# Recognition of a PapB/FocB regulator by an antibody Fv

An arginine stands at the head of a short basic run, Arg-Lys-Lys, in a helix of the PapB/FocB family fimbrial expression transcriptional regulator from Escherichia. The site examined here also takes in the preceding loop, neighbouring helices and the amino terminus.

Target sequence: MSENHFEILLSLTPINSQKVRLALKNYFVDGCTRKKTCERNNVSQGYFSISMRKVMQTNRFVASIAEFYIPNRF

Starting Fv: VH: QVQLVQSGAEVKKPGASVKVSCKAFGYTFTSYAMHWVRQAPGQGLEWVGWISTSSGETRYAQKFQGRVTMTRDTSISTAYMELSRLRSDDTAVYYCARIKIPLDDVKESWGQGTMVTVSS VL: DIQMTQSPSSVSASVGDRVTIACQASQYVLEDVNWYQQRPGKAPQLLIYAASRLQSGVPSRFSGSGSGTDFTLTINSLQPEDFATYYCQQEYNDPPTFGGGTKLEIK

In silico complex, binder last:
Amino acid sequence: MSENHFEILLSLTPINSQKVRLALKNYFVDGCTRKKTCERNNVSQGYFSISMRKVMQTNRFVASIAEFYIPNRF
Amino acid sequence: QVQLVQSGAEVKKPGASVKVSCKAFGYTFTSYAMHWVRQAPGQGLEWVGWISTSSGETRYAQKFQGRVTMTRDTSISTAYMELSRLRSDDTAVYYCARIKIPLDDVKESWGQGTMVTVSS
Amino acid sequence: DIQMTQSPSSVSASVGDRVTIACQASQYVLEDVNWYQQRPGKAPQLLIYAASRLQSGVPSRFSGSGSGTDFTLTINSLQPEDFATYYCQQEYNDPPTFGGGTKLEIK
């Protein structure tokens, strides 16, 4: 995922913790591994998984409404 | 169309260094990290490390720490991997790759590979 | 490092056969497992990510399953282009290690 795409998605979530936001960036933008990312950023794997699913869900919602804003680009 | 084009094959002697280039086409180079993976002849795949193309931050597999340096030149959309103090077991094909991240519809792309032969 | 053990190391099969390739992690890796196909002389290509999700453009005859330590890649109704080497990879912890590969050959 591009950095700009990630930052837009993140802005649509209620995630405010700076360490969690950085962990999500390491994962979604840099492609770092889950366990190492959580350890490096001092984030529990459980909380990281919840936050990761929120970003993923937000991405699905944005994709599902995109047709209302962009002419058909098939 | 995304394409990663690597530099040509190299033959080196033990103790030398090699620098492999990877030029990116068809996407915004600074928006995605670049990964490096190698494959010795007849062997499996081994991750070497990655570089953030925007910041220049790097991370290396422990076995290459101190011998590998990854850099990039954003003005020509090119990533580099340099491996020093070469030994015969460094003989491998070296790939650059833009790795897929889950739920991204970005397709994973690999360079064609660069054969590095270290012969005594 | 997390070891990824693939079995079998090679398999001989015919067009139209069903093949299952196994991958076992030395420790728990959630669902953070990818599967790659590599044709001779070519770079690896991603088939499956997150244990079971098909990469865009990959034929539906490929499927993946598993969680924790035990993972499988299944190929239904083999086609001539499927004769290649297959690798699993974990992305749970650094370094993201690959399995030793399974060579799928034409019988």

Every structure here is a prediction, and every change in binding is computed from such structures rather than measured. Binder residues are marked VH or VL, unmarked residues belong to the target, and numbering runs sequentially along each chain.

In the starting model, VL faces the basic run of Arg34, Lys35 and Lys36, while VH covers the amino terminus and the turn around Gly31. Each variant is compared with the reference, the best design up to that point.

## 1. VH R59W

The VH R59W variant, modelled with the target, appears to be a weaker binder. In CDR-H2, VH Arg59 lies against Arg40 despite their shared positive charge. Tryptophan removes that apparent repulsion but adds a bulky, rigid ring. The variant cannot be placed reliably, so the cause remains open, and the starting design stays the reference.

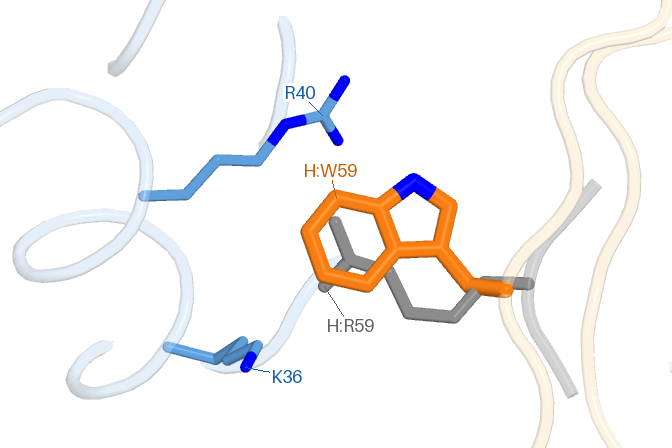
VH R59W is shown near Lys36 and Arg40, with the old side chain gray, the new one orange and target residues blue. Here and below, any dashes link polar atoms that lie close in one sampled model; the text goes by what most predictions agree on, which may be fewer bonds.

## 2. VH P102I and VL E91T

Placed in the reference, VH P102I and VL E91T shift predicted binding unfavorably. VH Pro102 in CDR-H3 only grazes Tyr27 and Phe28, as VL Glu91 in CDR-L3 does Thr33 and Arg34. Such residues may matter by shaping their loops, though no dependable structure emerges to test the idea. Neither substitution is kept.

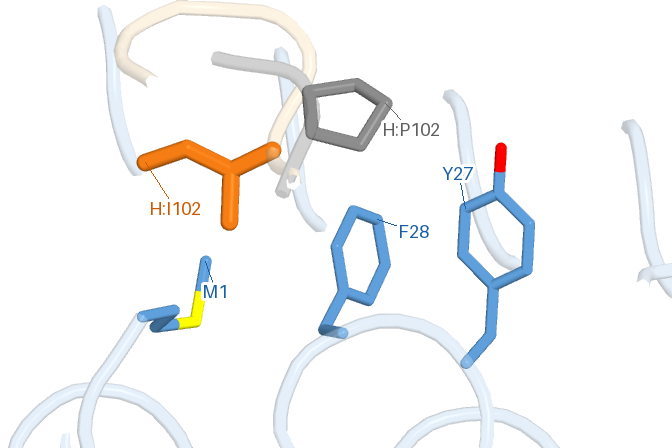
VH P102I is shown with Met1, Tyr27 and Phe28.

## 3. VH I101R

If VH I101R is made, the reference is predicted to be far outperformed. VH Ile101 in CDR-H3 offers only nonpolar contact with Phe28 and Gly31. Arginine preserves this, extends it to Tyr27, and hydrogen-bonds to the backbone of Tyr27, Gly31 and Cys32. Carbonyls exposed where a helix ends suit a guanidinium group, which plausibly helps in this version of the loop. VH Ser31 and VH Ser54 also gain hydrogen bonds to Glu3. The variant becomes the reference.

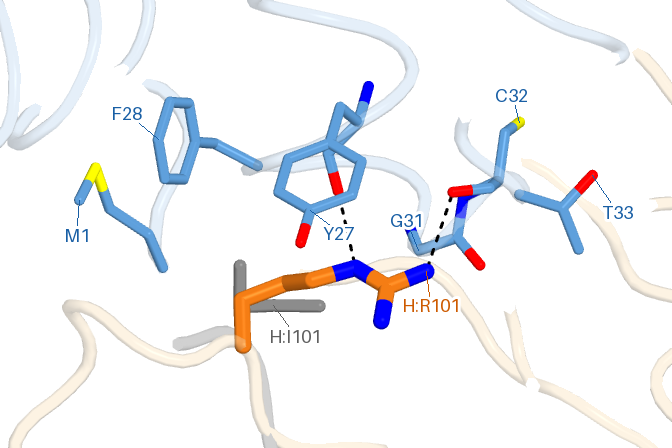
VH I101R is shown with Tyr27, Phe28, Gly31 and Cys32.

## 4. VH S54Y

The modelled VH S54Y variant is seemingly a weaker binder. VH Ser54 in CDR-H2 hydrogen-bonds to Glu3, whereas the tyrosine scarcely reaches that residue. In this setting, the larger side chain apparently gives up a polar contact without finding a surface for its ring. Serine stays in the reference.

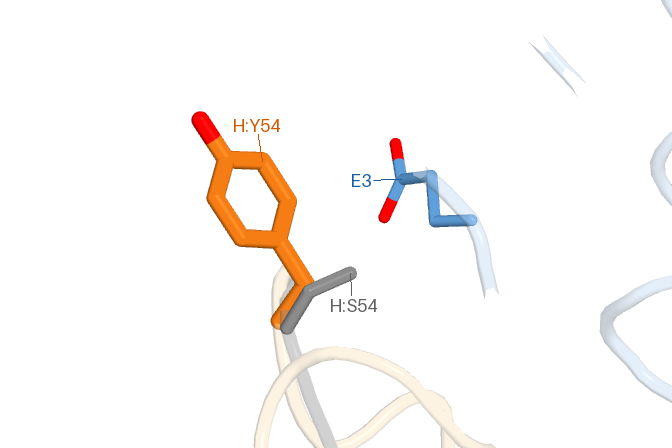
VH S54Y is shown beside Glu3.

## 5. VL L30I and VL D32R

VL L30I and VL D32R together shift predicted binding sharply for the worse. Both CDR-L1 positions engage Arg34, the leucine by packing and the aspartate by a salt bridge. Setting a positive charge opposite Arg34 is the likelier cause, but the substitutions are not separated and the variant's placement is uncertain. Both are dropped.

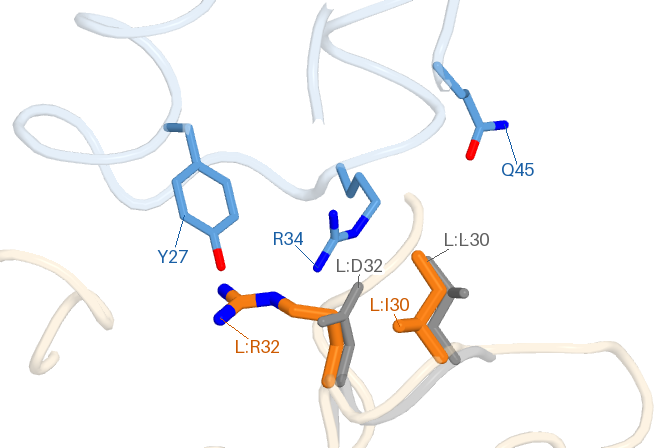
VL L30I and VL D32R are laid onto the earlier design's pose beside Tyr27, Arg34 and Gln45.

## 6. VH R101M and VL D32Y

If VH R101M and VL D32Y go ahead, the reference is expected to remain much the better binder. VH Met101 rests against Val29, Asp30 and Gly31 but cannot donate the arginine's hydrogen bonds. VL Tyr32 packs against Tyr27 and Arg34 and hydrogen-bonds to them, yet the salt bridge is gone. Either loss could contribute, and the reference stands.

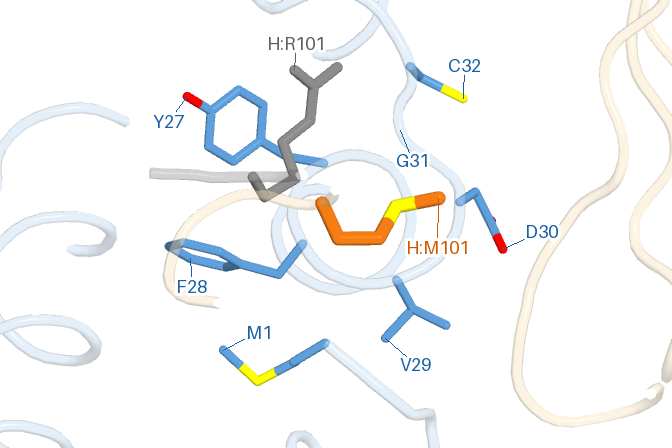
VH R101M is shown with Met1 and the stretch from Tyr27 to Cys32.

## 7. VL N93Y and VL D94N

The variant carrying VL N93Y and VL D94N is modelled as a far weaker binder. In CDR-L3, VL Asn93 touches Lys35 and bonds to the Lys36 backbone, while VL Asp94 bonds to Thr33 and lies against Lys36. Added bulk or lost negative charge may be unwelcome beside these lysines, although no trustworthy pose is available to show it. The pair is set aside.

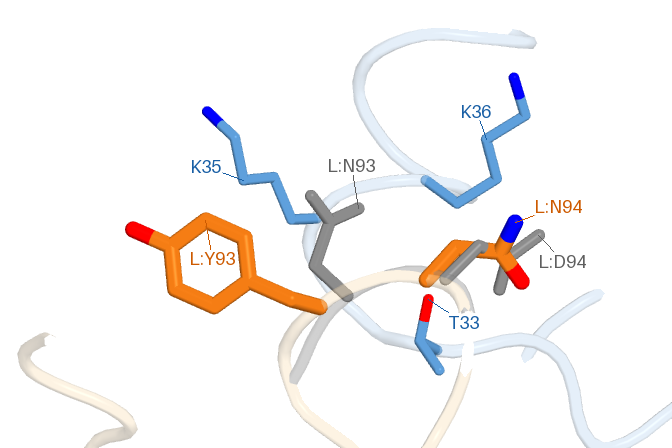
VL N93Y and VL D94N are shown with Thr33, Lys35 and Lys36.

## 8. VL P96L

VL P96L, introduced into the reference, shifts computed binding favorably. Local contacts do not explain this, since the CDR-L3 proline packs against Thr33 and the leucine merely brushes it. The benefit may come from a resettling of the interface: VH Trp50 gains a hydrogen bond to the Gly31 backbone, and VH Ser31 switches its backbone partner from Glu3 to Met1. The leucine is carried forward.

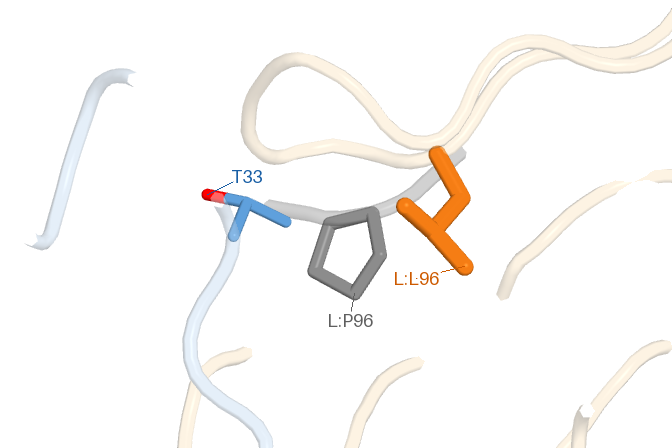
VL P96L is shown beside Thr33.

## 9. VL Y92R

If VL Y92R is made, the reference is predicted to be the better binder by a wide margin. VL Tyr92 in CDR-L3 lies across Arg34, Lys35 and Gln45 and pairs its backbone with those of Arg34 and Lys35. Arginine keeps the hydrogen bonds to Lys35 and Gln45, but loses the packing and the backbone bond to Arg34. Its charge, now close to Arg34, probably adds to the cost. Tyrosine is retained.

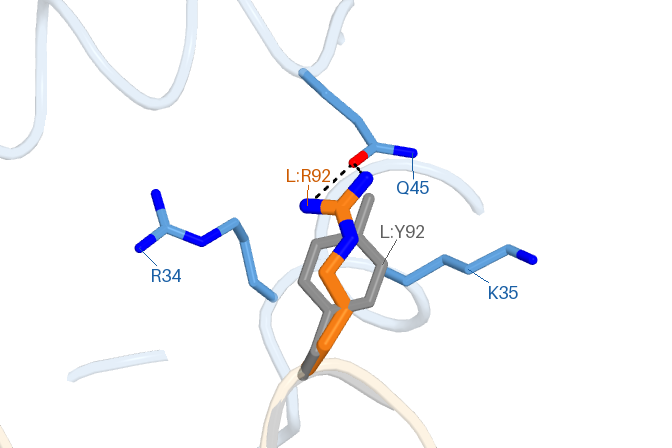
VL Y92R is shown with Arg34, Lys35 and Gln45.

## 10. VH S52M and VL D94M

The variant with VH S52M and VL D94M appears, in the model, to bind more weakly. VH Met52 in CDR-H2 makes fuller contact with Asp30 than the serine does, while VL Met94 touches Thr33 and Lys36 without the aspartate's hydrogen bond to Thr33. Nonpolar contact seems a poor exchange on so polar a surface. Neither methionine is adopted.

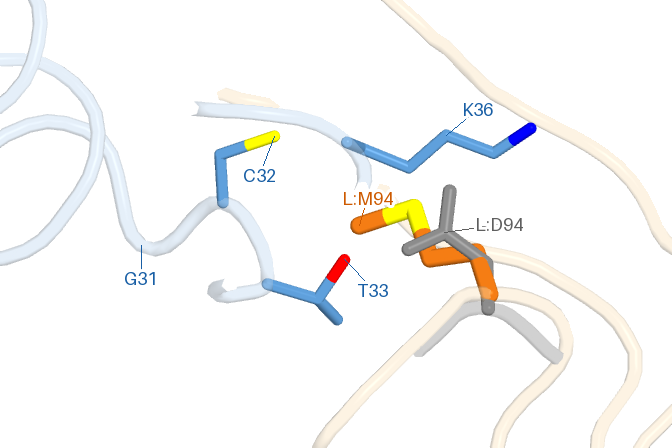
VL D94M is shown with Gly31, Cys32, Thr33 and Lys36.

## 11. VH S54Y and VL N93D

Placed together in the reference, VH S54Y and VL N93D shift predicted binding favorably. VL Asp93 adds salt bridges to Lys35 and Lys36 where the asparagine only touches Lys35. VH Ser54 by now just skims Asp30 and has no bond to Glu3 to lose; the tyrosine makes that bond and settles against Lys25 and Val29. VH Ser52 and VH Ser55 also gain hydrogen bonds to Asp30.

The contrast with variant 4 suggests that the tyrosine's value depends on its surroundings, although the aspartate could account for the gain. Both enter the reference.

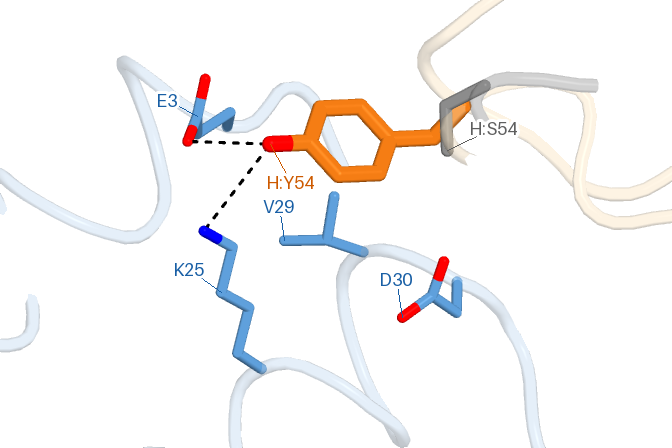
VH S54Y is shown with Glu3, Lys25, Val29 and Asp30.

## 12. VH R101G and VH L103Y

If VH R101G and VH L103Y go ahead, the reference is expected to be outperformed. Glycine surrenders the arginine's bonds to the Tyr27 and Cys32 backbone. VH Leu103 contacts Met1, Phe28, Met56 and Asn59, whereas the tyrosine lies against Met52 and Arg53. VH Asp104 now meets Phe28, and VH Asp105 meets Met1.

Glycine's flexibility may let CDR-H3 repack in a way that repays the lost bonds, but neither substitution is tested alone. Both are carried forward.

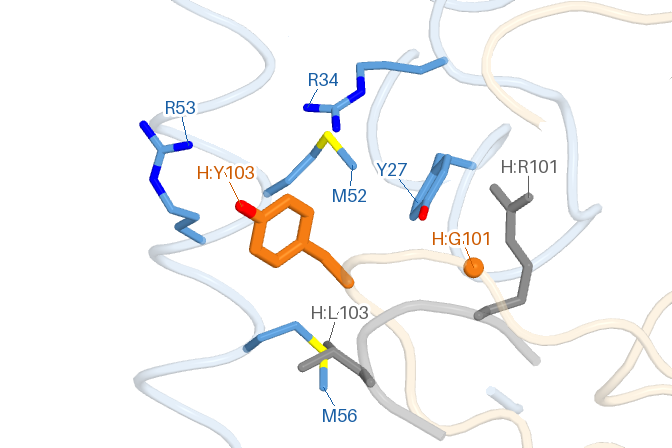
VH R101G and VH L103Y are shown with Tyr27, Arg34, Met52, Arg53 and Met56, the old binder laid onto the new pose.

## 13. VH S31D

The VH S31D variant is modelled as a much weaker binder. At this CDR-H1 position, serine and aspartate alike pair with the Met1 backbone and touch Met1 and Ser2, so direct contacts offer no explanation. Farther off, VH Asp104 leaves Phe28 and VH Asp105 leaves Met1, though VH Tyr103 gains contacts. That rearrangement, or the cost of shielding a carboxylate from water, may be responsible. Serine stays.

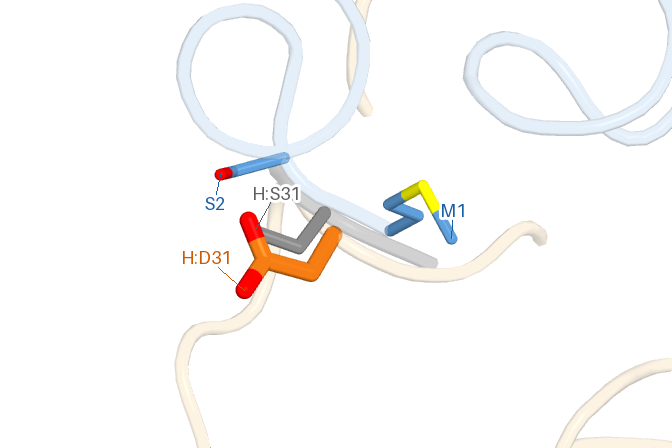
VH S31D is shown with Met1 and Ser2.

## 14. VH D105E and VL E31S

VH D105E and VL E31S move computed binding in the unfavorable direction. The longer CDR-H3 side chain leaves Met1 for Met56 and a salt bridge with Arg60, while the CDR-L1 serine forfeits the bridge from VL Glu31 to Arg34. VH Asp104 also loses Phe28. The new ion pair apparently fails to cover these losses, and the reference is unchanged.

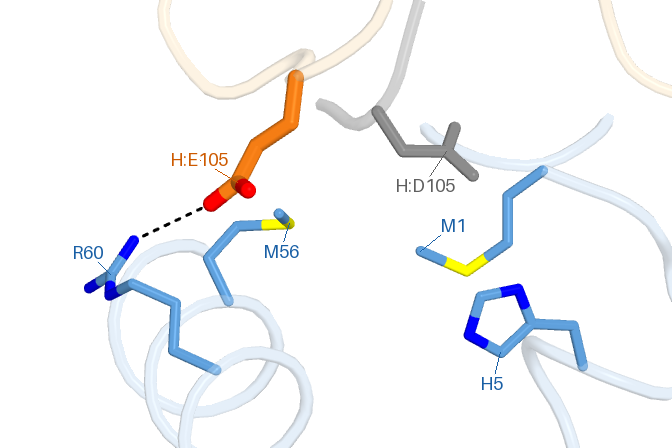
VH D105E is shown with Met1, His5, Met56 and Arg60.

## 15. VH S52K

If VH S52K is made, the reference is predicted to remain far the stronger binder. Lysine replaces the serine's hydrogen bond to Asp30 with a salt bridge and also bonds to the Val29 backbone. However, VH Trp50 loses its bond to Gly31, and VH Tyr54 its bond to Glu3. A long side chain probably disturbs the fit of CDR-H2 even when its charge is complementary. Serine is kept.

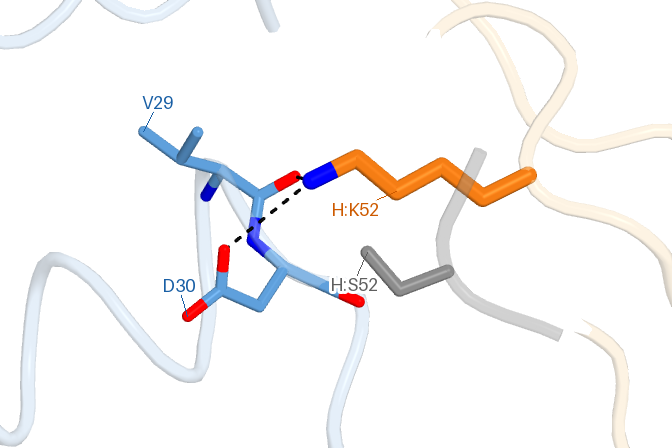
VH S52K is shown with Val29 and Asp30.

## 16. VL E31D and VL D93E

The variant with VL E31D and VL D93E is computed to be a far weaker binder. In the reference, VL Glu31 pairs with Arg34, and VL Asp93 with Lys35 and Lys36. The substitutions preserve charge and each alter length by a methylene group, which suggests that reach matters at one or both positions. Without a reliable pose this remains conjecture. Neither is retained.

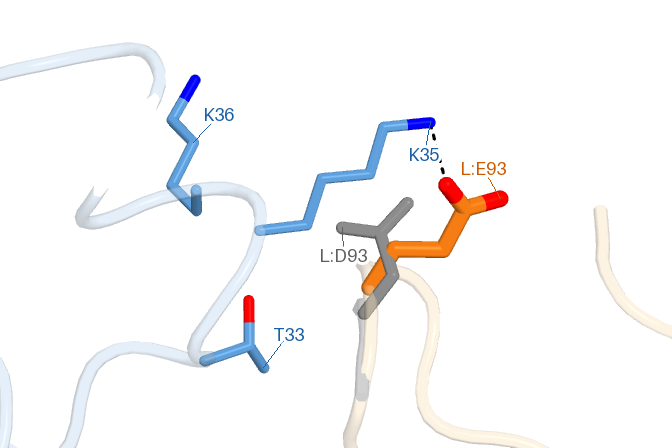
VL D93E is shown with Thr33, Lys35 and Lys36.

## 17. VL L30Q

VL L30Q leaves predicted binding about where it was. VL Leu30 packs against Arg34 and Gln45, while glutamine hydrogen-bonds to both and still lies against Arg34. The new bonds may only repay the cost of taking an amide out of water. The reference keeps its leucine.

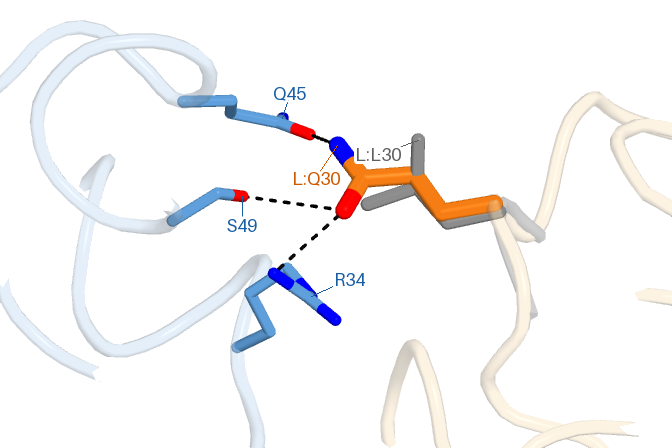
VL L30Q is shown with Arg34, Gln45 and Ser49.

## What the target asks of a binder

The best design overall is variant 12, whose interface is modelled with confidence and whose predicted binding far exceeds that of the start. It differs from the start by VH S54Y, VH I101G, VH L103Y, VL N93D and VL P96L.

Final Fv: VH: QVQLVQSGAEVKKPGASVKVSCKAFGYTFTSYAMHWVRQAPGQGLEWVGWISTYSGETRYAQKFQGRVTMTRDTSISTAYMELSRLRSDDTAVYYCARIKGPYDDVKESWGQGTMVTVSS VL: DIQMTQSPSSVSASVGDRVTIACQASQYVLEDVNWYQQRPGKAPQLLIYAASRLQSGVPSRFSGSGSGTDFTLTINSLQPEDFATYYCQQEYDDPLTFGGGTKLEIK

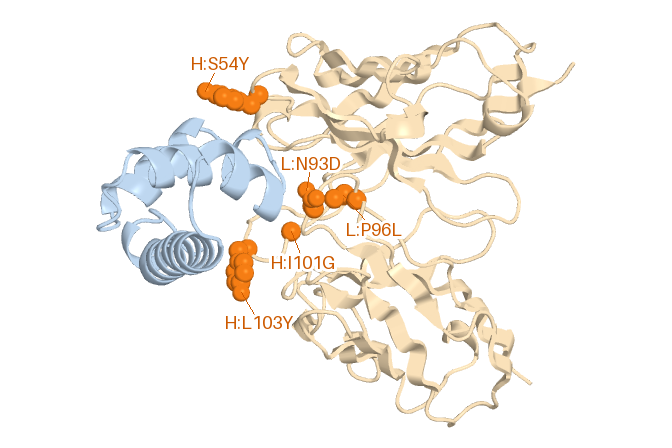
The whole final complex is shown with the target pale blue, the binder pale orange and side chains that differ from the start as orange spheres.

Along the basic run, the predictions favor acidic side chains of suitable length: VL Glu31 and VL Asp32 at Arg34, VL Asp93 at Lys35 and Lys36, and VL Asp94 at Thr33 and Lys36. VL Tyr92 supplies aromatic packing and backbone pairing among them. VL position 30 accepts leucine or glutamine, and leucine is preferred to proline at VL position 96.

Around Asp30 and Gly31, the favored arrangement places small hydroxyl groups at VH positions 52 and 55, alongside the rings of VH Trp50 and VH Tyr54. At the amino terminus, VH Ser31 is preferred to aspartate. In CDR-H3, arginine at VH position 101 fares far better than isoleucine, but glycine there combined with VH Tyr103 fares better still.

The predictions disfavor positive charge beside Arg34, variants that remove or resize the VL acids, and long side chains at VH position 52. They also caution against judging a substitution by a new salt bridge alone, since its neighbours may lose their own contacts in making room for it.